# Recognizing a Greasy Patch with a Polar Rim: A Helical Minibinder on an Mth938-like Domain

## The chemical problem

The target is an Mth938-like domain-containing protein from Comamonadaceae. The site considered here sets a common puzzle in molecular recognition. Its center is hydrophobic and rewards side chains that bury nonpolar surface, but its edges carry charged side chains and exposed backbone groups that need polar partners. A binder must satisfy both without letting one spoil the other.

The binder is a helical minibinder of 69 residues. Each variant below was made from the incumbent, the best design up to that point. No laboratory measurements enter this account: the structures and the effects on binding are all computational predictions, and whether any of these designs truly binds is unknown.

Target sequence: MQLHSDHADVQMVTAYGPGWIAVDKIEHQGNIVMASSGFLRPWNCTSFDSLTAEHFAALAELNAELIIFGSGAKLRFVHPSWLQPLMAKRIGFETMDTHAACRTYNVLAAEGRNVIAALILE

Starting binder sequence: QIAGAAEDIAEMSPDELVEFLLRYRGESGAFYYIYYIAYVKLRKGGMSEEEIERLFDELAERLEEAMNQ

Here is the predicted structure of the unmutated complex.
């Protein structure tokens, strides 16, 4: 029997602090990409300043409805040209500080939205 | 009004562009779309990549200062 409680099993951010978040009570201190569809992996960047257009092109390949970008302790902008692959696929994009991104991700994931959080933990 | 106002982007000073973008900060979907469209229109209007880079570095600084208040 397949239970529709799969939404009840959606991974959530359960805590956060400076430089870290906990997903389903497991602490992470490195930058991460997490999806309401259930995957979580290290984001292959070391800092906000190390991000490139290729990081955002790779996010577009994941085919979420919406990317929530947590840019670290404060809201920071990436180069507008990096958004082209997202815009071409009509993927929504939001930037905010990382803790706000965690709260926003949780709300949207709990609503059953196909959302990805890409998070710089600073 | 977004489409009409966006037609003048290529003629805006940096001050005007910051003010224009900030009008949409409460409409987050529109804000990031307009941010991207500004880049597209300035490039199509003949601004060099070097000029665009300098402009968007300045815009990012000013927008971050205004929006992290």

In what follows, residues numbered 74 to 95 belong to the target and those numbered 28 to 68 to the binder. The target's nonpolar surface comes from Phe77 in a loop, Pro80, Leu83 and Met87 on helices, and Phe93 on a strand. Around it lie Arg76, His79, Gln84 and Glu94. The starting binder met this surface with two helices. Helix 3 supplied Phe31 and four tyrosines, at 32, 35, 36 and 39; helix 4 supplied Phe56, Leu63, Glu64, Met67 and Asn68.

## Y36H

Tyr36, on helix 3 of the binder, lay against the target's Leu83, Gln84 and Met87. Changing it to histidine was predicted to be deleterious, and the starting design remained the incumbent. His36 kept Gln84 and Met87 and hydrogen-bonded to the backbone of Pro80, but lost Leu83. A likely reason is that the smaller, more polar ring suits this nonpolar surface less well.

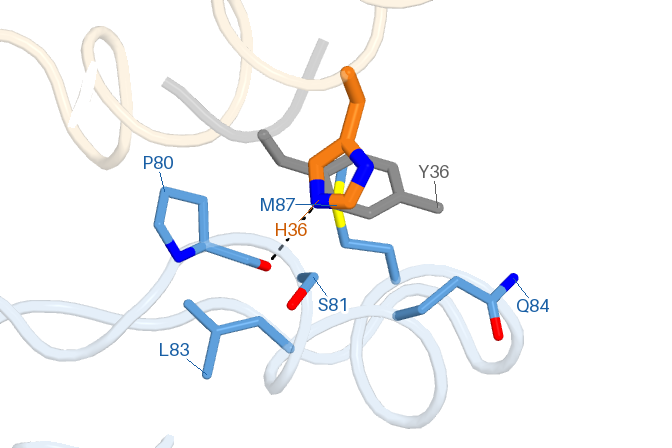
Close-up of Y36H, with the old side chain in gray, the new one in orange and target residues Pro80, Ser81, Leu83, Gln84 and Met87 in blue. In every panel, a dashed line is a polar contact in that particular model; the description keeps to bonds found in a majority of the models.

## Y32P

Tyr32 sat centrally on helix 3, touching the target's Phe77, Phe93, Glu94 and Thr95 and hydrogen-bonding to the backbone of Thr95. With proline there, computed binding went down sharply, and the change was dropped. The model could not place Pro32 with confidence. Proline is a poor fit within a helix, which probably adds to the loss of the aromatic side chain.

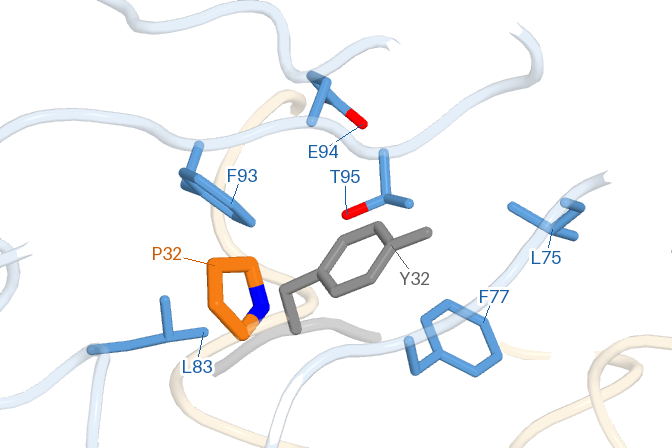
Close-up of Y32P beside target residues Phe77, Phe93, Glu94 and Thr95.

## Y35N and E64K

This variant carried two changes. Tyr35 packed on the target's Phe77 and Pro80 and hydrogen-bonded to the backbone of Val78; Glu64, on helix 4, lay along Leu75, Arg76 and Phe77 and hydrogen-bonded to the backbone of Phe77. The pair was computed to be strongly unfavorable, so the incumbent stood. Neither new side chain had a dependable position. Asparagine offers little nonpolar surface, and lysine puts positive charge near Arg76; either could have contributed, and the pair cannot say which mattered more.

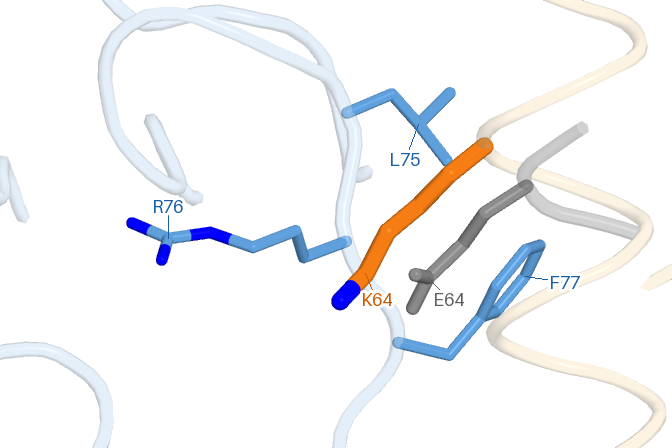
Close-up of E64K, laid onto the earlier design's pose, near target residues Leu75, Arg76 and Phe77.

## Y39R and F56S

Two aromatic residues changed together here. Tyr39 covered the target's His79, Pro80 and Ser81, while Phe56 reached Pro80 from helix 4. The double variant was predicted to bind far more weakly and was not kept. The modelled positions of both replacements were uncertain. The probable cost is the loss of aromatic surface around Pro80, though the two contributions cannot be separated.

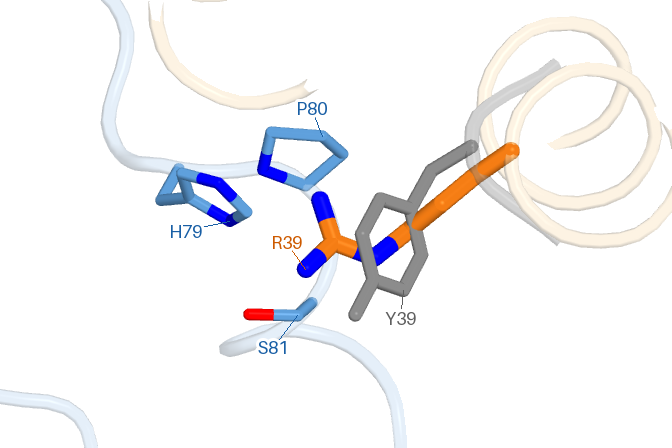
Close-up of Y39R, laid onto the earlier design's pose, near target residues His79, Pro80 and Ser81.

## Y32A

Position 32 came up again, now with its tyrosine, and that residue's contacts with Phe77, Phe93, Glu94 and Thr95, replaced by alanine. The change was predicted to diminish binding greatly, leaving the incumbent in place. Ala32 touched only the target's Phe93, and the binder shifted. Tyr36 gained Pro80 and Ser81, and the backbone of Gly29 hydrogen-bonded to Glu94, but Glu64 lost its hydrogen bond to the backbone of Phe77. Alanine is probably too small to fill the space.

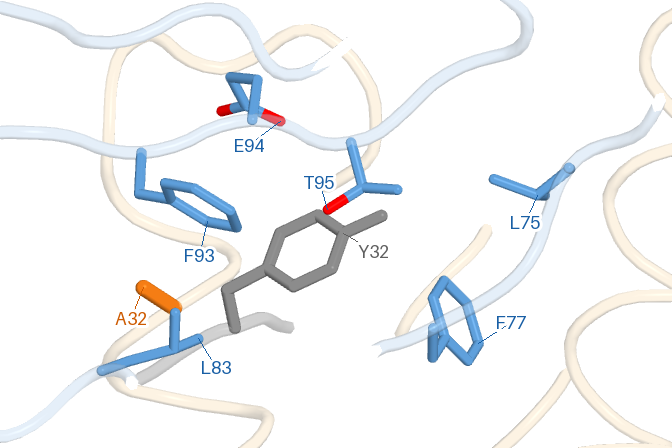
Close-up of Y32A beside target residues Phe77, Phe93, Glu94 and Thr95.

## G29H

Gly29, on helix 3, made only marginal contact with the target's Glu94. Replacing it with histidine was predicted to be beneficial, and G29H was carried forward into a new incumbent. Yet His29 also came only marginally near Glu94, so the contacts do not explain the gain.

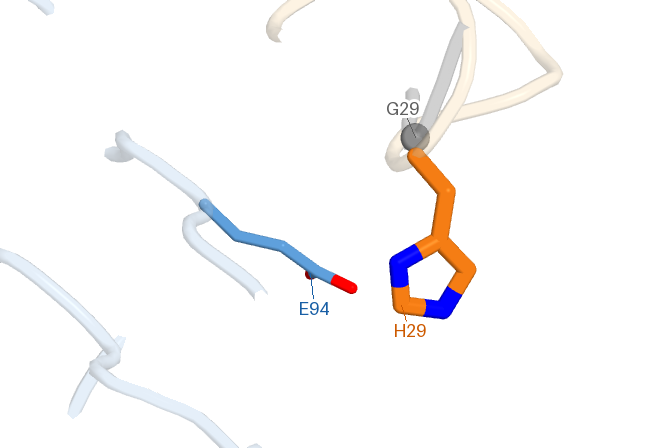
Close-up of G29H beside target residue Glu94.

## E64R

Glu64 still lay against the target's Leu75, Arg76 and Phe77, with its hydrogen bond to the backbone of Phe77. Arginine in its place was computed to be highly unfavorable, and glutamate was retained. Arg64 packed on Leu75 and hydrogen-bonded to that residue's backbone, while the binder's Asn68 lost both of its own contacts with Leu75. Reversing the charge beside Arg76 is a plausible cause, along with the lost contact to Phe77.

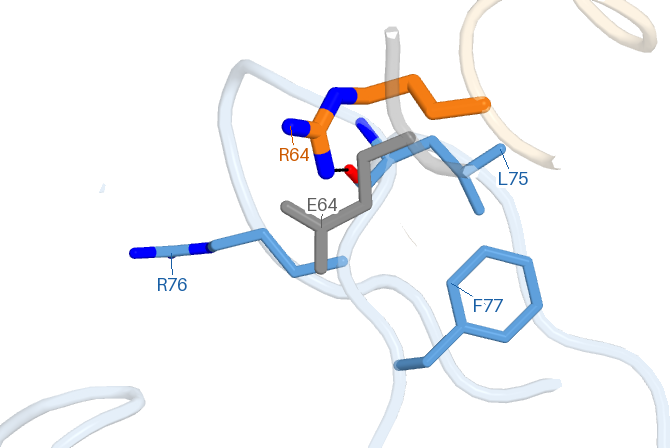
Close-up of E64R beside target residues Leu75, Arg76 and Phe77.

## F56L

Phe56 packed on the target's Pro80, and this variant exchanged it for leucine, also hydrophobic. Computed binding went down by a wide margin; the incumbent did not change. Leu56 still touched Pro80 and added His79, so contact alone was not enough. The inference is that an aromatic ring suits this spot better than an aliphatic chain.

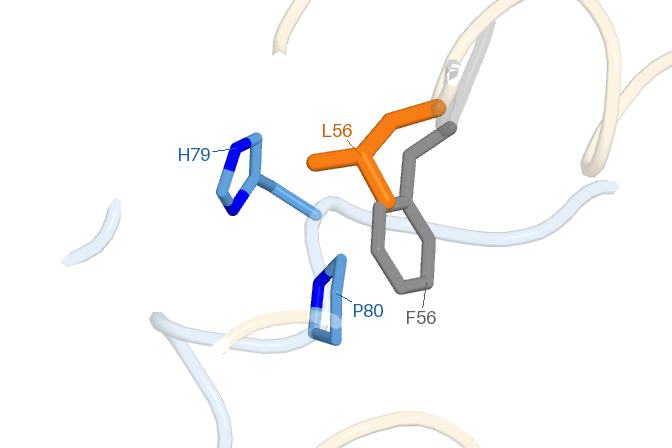
Close-up of F56L beside target residues His79 and Pro80.

## Y36I

Tyr36, resting on the target's Leu83, Gln84 and Met87, was changed to isoleucine. The variant was predicted to bind much more weakly, and it was set aside. Ile36 held Leu83 and Met87 and gained Pro80, but let go of Gln84. Nearby, Tyr32 lost its packing on Glu94 and Thr95, and Tyr39 its packing on Ser81. A branched aliphatic chain probably cannot replace the broad aromatic ring.

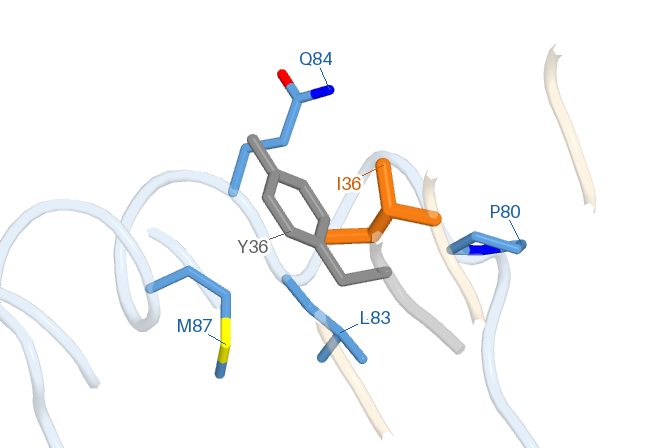
Close-up of Y36I beside target residues Pro80, Leu83, Gln84 and Met87.

## Y32E and Y39R

Two helix 3 tyrosines changed at once: Tyr32, over the target's Phe77, Phe93, Glu94 and Thr95, and Tyr39, over His79, Pro80 and Ser81. Together the changes were predicted to be severely deleterious, and neither was adopted. No reliable placement emerged for either new side chain. Glutamate would bring negative charge close to Glu94 and nonpolar surface, a likely penalty, but the share due to Y39R is unknown.

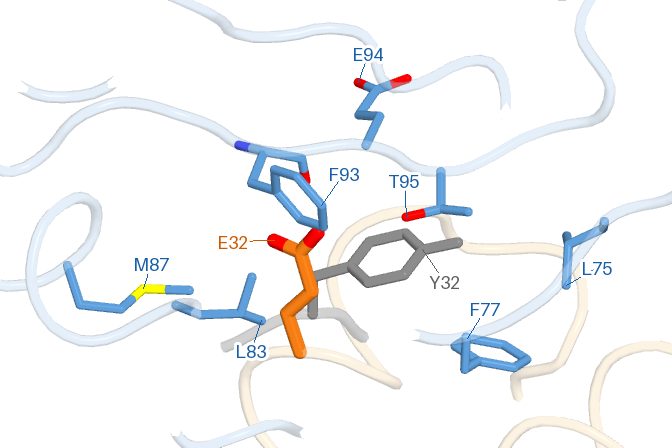
Close-up of Y32E, laid onto the earlier design's pose, near target residues Phe77, Phe93, Glu94 and Thr95.

## Y32M

Here Tyr32, with the same four target contacts and the hydrogen bond to the backbone of Thr95, gave way to methionine. The change was predicted to boost binding, and Y32M joined G29H in the incumbent. The binder shifted, and Met32 packed on the target's Leu83, Met87 and Phe93. His29 now hydrogen-bonded to the backbone of Arg90, although Glu64 lost its hydrogen bond to the backbone of Phe77. Methionine's long, flexible, nonpolar chain probably suits this hydrophobic region.

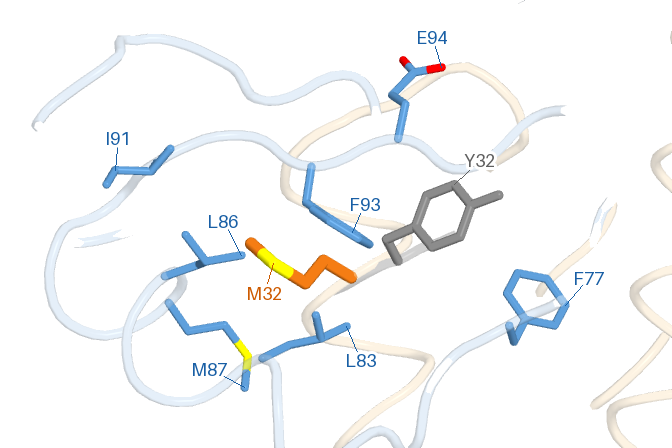
Close-up of Y32M beside target residues Leu83, Met87 and Phe93.

## Y36F

In the shifted pose, Tyr36 packed on the target's Pro80, Ser81, Gln84 and Met87 and hydrogen-bonded to Gln84. Phenylalanine differs from it only by lacking the hydroxyl. The change was predicted to be neutral, so the incumbent was kept. Phe36 preserved all four packing contacts and lost just the hydrogen bond, which suggests that the ring matters more here than the hydroxyl.

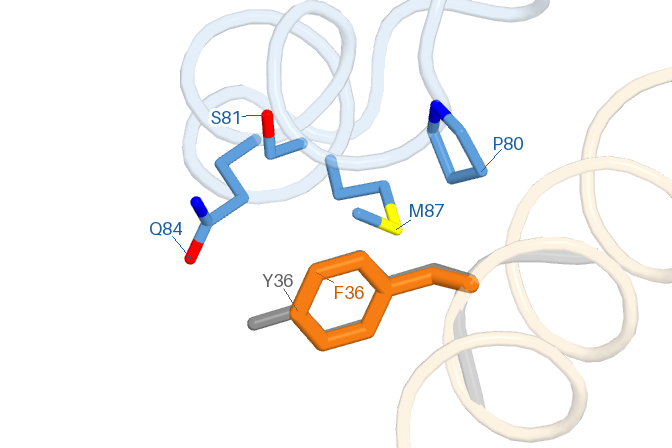
Close-up of Y36F beside target residues Pro80, Ser81, Gln84 and Met87.

## H29G and I52A

One change returned position 29 to glycine, removing a histidine that packed on the target's Gly92 and hydrogen-bonded to the backbone of Arg90 and Gly92. The other replaced Ile52, on helix 4, which had no steady target contact. The pair was computed to be favorable, and both changes entered the incumbent, which still carried Y32M. The binder shifted again: Met32 exchanged Leu83 for Phe77 and Thr95, and Ser28 hydrogen-bonded to the backbone of Thr95. Ala52 touched nothing on the target. The pair does not show which change helped.

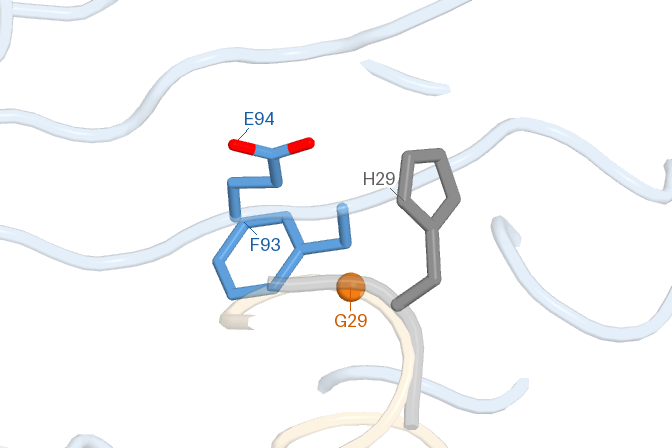
Close-up of H29G, with the old binder laid onto the new pose, beside target residues Phe93 and Glu94.

## Y39T

Tyr39 covered the target's His79, Pro80 and Ser81; threonine took its place. This was predicted to weaken binding greatly, and the incumbent held. Thr39 made no steady contact with the target. Glu53 gained packing and a hydrogen bond to His79, but Ser28 and Met32 both lost Thr95. Threonine is probably too small to cover what the tyrosine had covered.

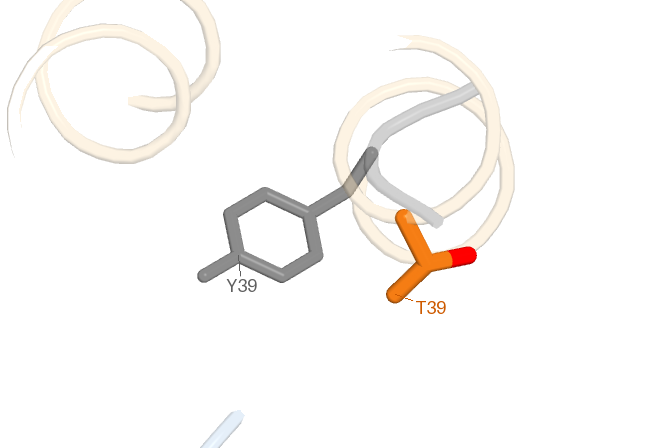
Close-up of Y39T, with the old binder laid onto the new pose and no target residue near enough to be drawn.

## Y36L and F56R

This variant paired Tyr36, on the target's Leu83, Gln84 and Met87, with Phe56, on Pro80. Changing them to leucine and arginine was predicted to be strongly deleterious, and both original residues stayed. The model settled on no clear position for either replacement. Two aromatic rings were lost at once, a likely cause that cannot be divided between them.

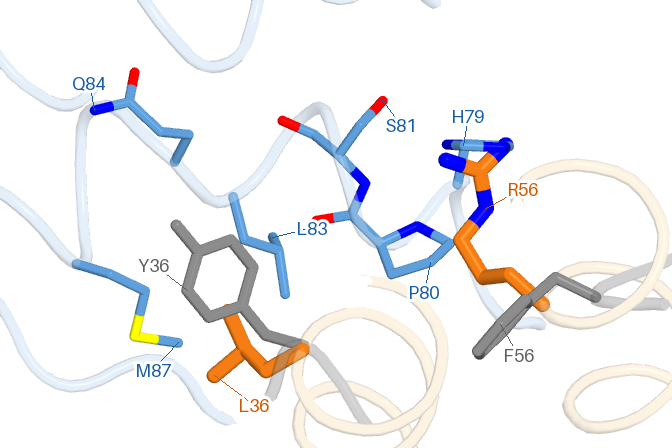
Close-up of Y36L and F56R, laid onto the earlier design's pose, near target residues Pro80, Leu83, Gln84 and Met87.

## Y35W and A38S

Tyr35 packed on the target's Phe77 and Pro80, while Ala38, also on helix 3, had no steady contact. Their replacement by tryptophan and serine made essentially no difference to computed binding, and the incumbent was unchanged. Trp35 kept both packing contacts and hydrogen-bonded to the backbone of Val78; Ser38 touched nothing. A second large aromatic side chain appears to be tolerated at 35.

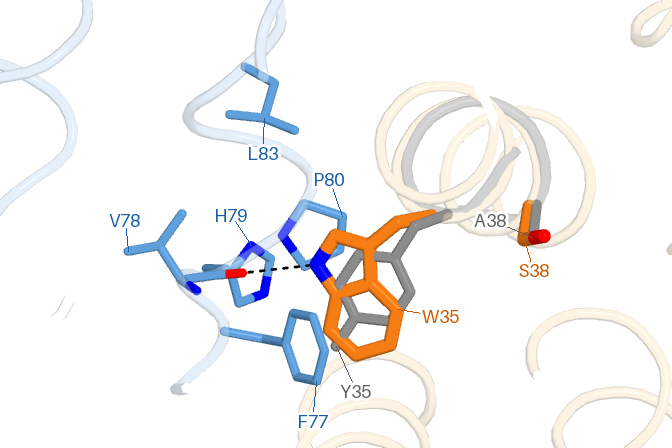
Close-up of Y35W and A38S beside target residues Phe77, Val78 and Pro80.

## S28P

Ser28, on helix 3, packed on the target's Glu94 and hydrogen-bonded to the backbone of Thr95. Proline there was predicted to be neutral, and serine was retained. Pro28 still packed on Glu94 but lacked the hydrogen bond, which therefore seems to contribute little.

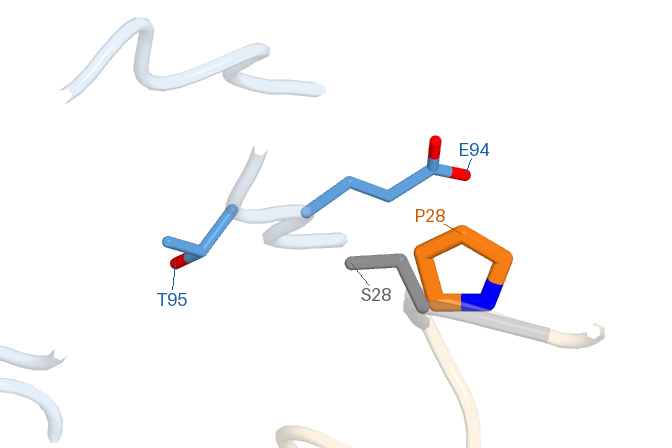
Close-up of S28P beside target residues Glu94 and Thr95.

## M32L and Y36F

Met32 touched the target's Phe77, Phe93 and Thr95, and Tyr36 touched Leu83, Gln84 and Met87. With leucine and phenylalanine in their places, the variant was predicted to bind more weakly, and it was not carried forward. Leu32 kept Met32's contacts and added Glu94; Phe36 kept all of Tyr36's. The contacts do not explain the drop. Y36F alone had been neutral in an earlier incumbent, which casts some suspicion on leucine without proving it.

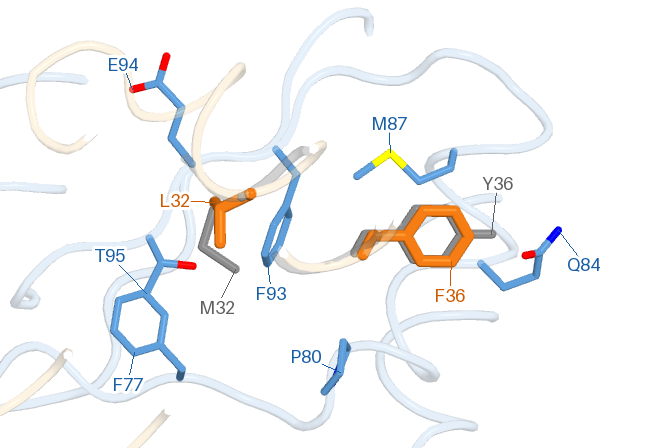
Close-up of M32L and Y36F beside target residues Phe77, Phe93, Glu94, Gln84 and Met87.

## L63Q and E64L

Two neighbors on helix 4 changed together: Leu63, packed on the target's Phe77, and Glu64, which packed on Arg76 and Phe77 and hydrogen-bonded to the backbone of Phe77. The pair was computed to be very unfavorable and was rejected. Gln63 had no steady contact, and Leu64 packed on Leu75 and Phe77 without the hydrogen bond. The changes probably put a polar group where a nonpolar one was useful and removed a charge that suited Arg76, but their effects cannot be separated.

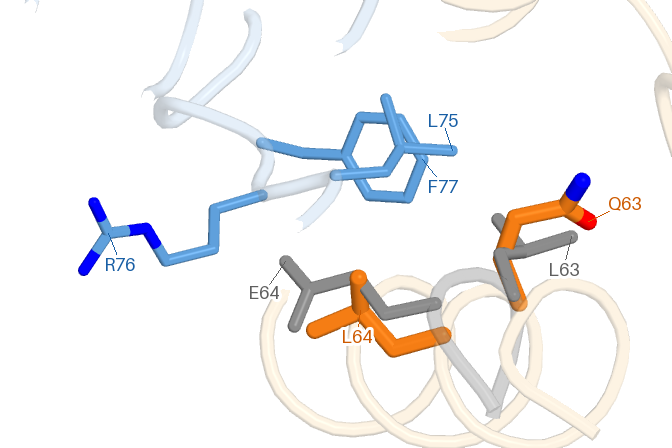
Close-up of E64L and L63Q beside target residues Leu75, Arg76 and Phe77.

## The resulting design

The best design overall was the incumbent formed with H29G and I52A. Relative to the start it carries Y32M and I52A, with glycine again at 29, and it is predicted to bind far more tightly.

Final binder sequence: QIAGAAEDIAEMSPDELVEFLLRYRGESGAFMYIYYIAYVKLRKGGMSEEEAERLFDELAERLEEAMNQ

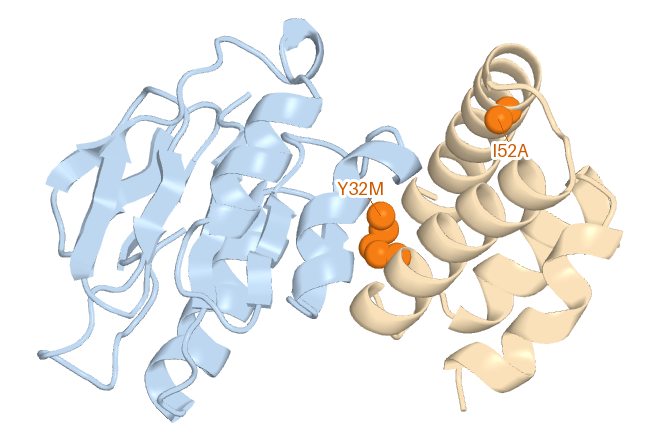
The whole final complex, with the target in pale blue, the binder in pale orange and the side chains that differ from the start as orange spheres.

## What this target wants from a binder

The predictions favor an aromatic frame around a flexible nonpolar center. At 36, tyrosine and phenylalanine performed alike, whereas histidine was worse and isoleucine much worse. Tyrosine at 39 and phenylalanine at 56 look important for covering the region around the target's Pro80: threonine at 39 and leucine at 56 were each very costly alone. Position 35 appears to accept tyrosine or tryptophan, the latter seen only alongside A38S.

At 32, between the target's Phe77 and Phe93, methionine was favored over tyrosine, while alanine and proline were strongly disfavored. Leucine and glutamate also fared poorly there, but only in combination with other changes.

On helix 4, the predictions favor keeping glutamate at 64, beside the target's Arg76 and the backbone of Phe77; arginine alone was very damaging. A nonpolar residue at 63 is a reasonable choice, although its only test was a joint one.

Ser28 tolerated change. Position 29 remains unsettled, since histidine helped in one setting and its removal, together with I52A, accompanied a gain in another. Phe31, Met67 and Asn68 touch the target but were never varied, so their importance is untested. The main things to avoid are small or charged side chains in the hydrophobic center, aliphatic substitutes for the aromatic residues at 36 and 56, and positive charge beside Arg76.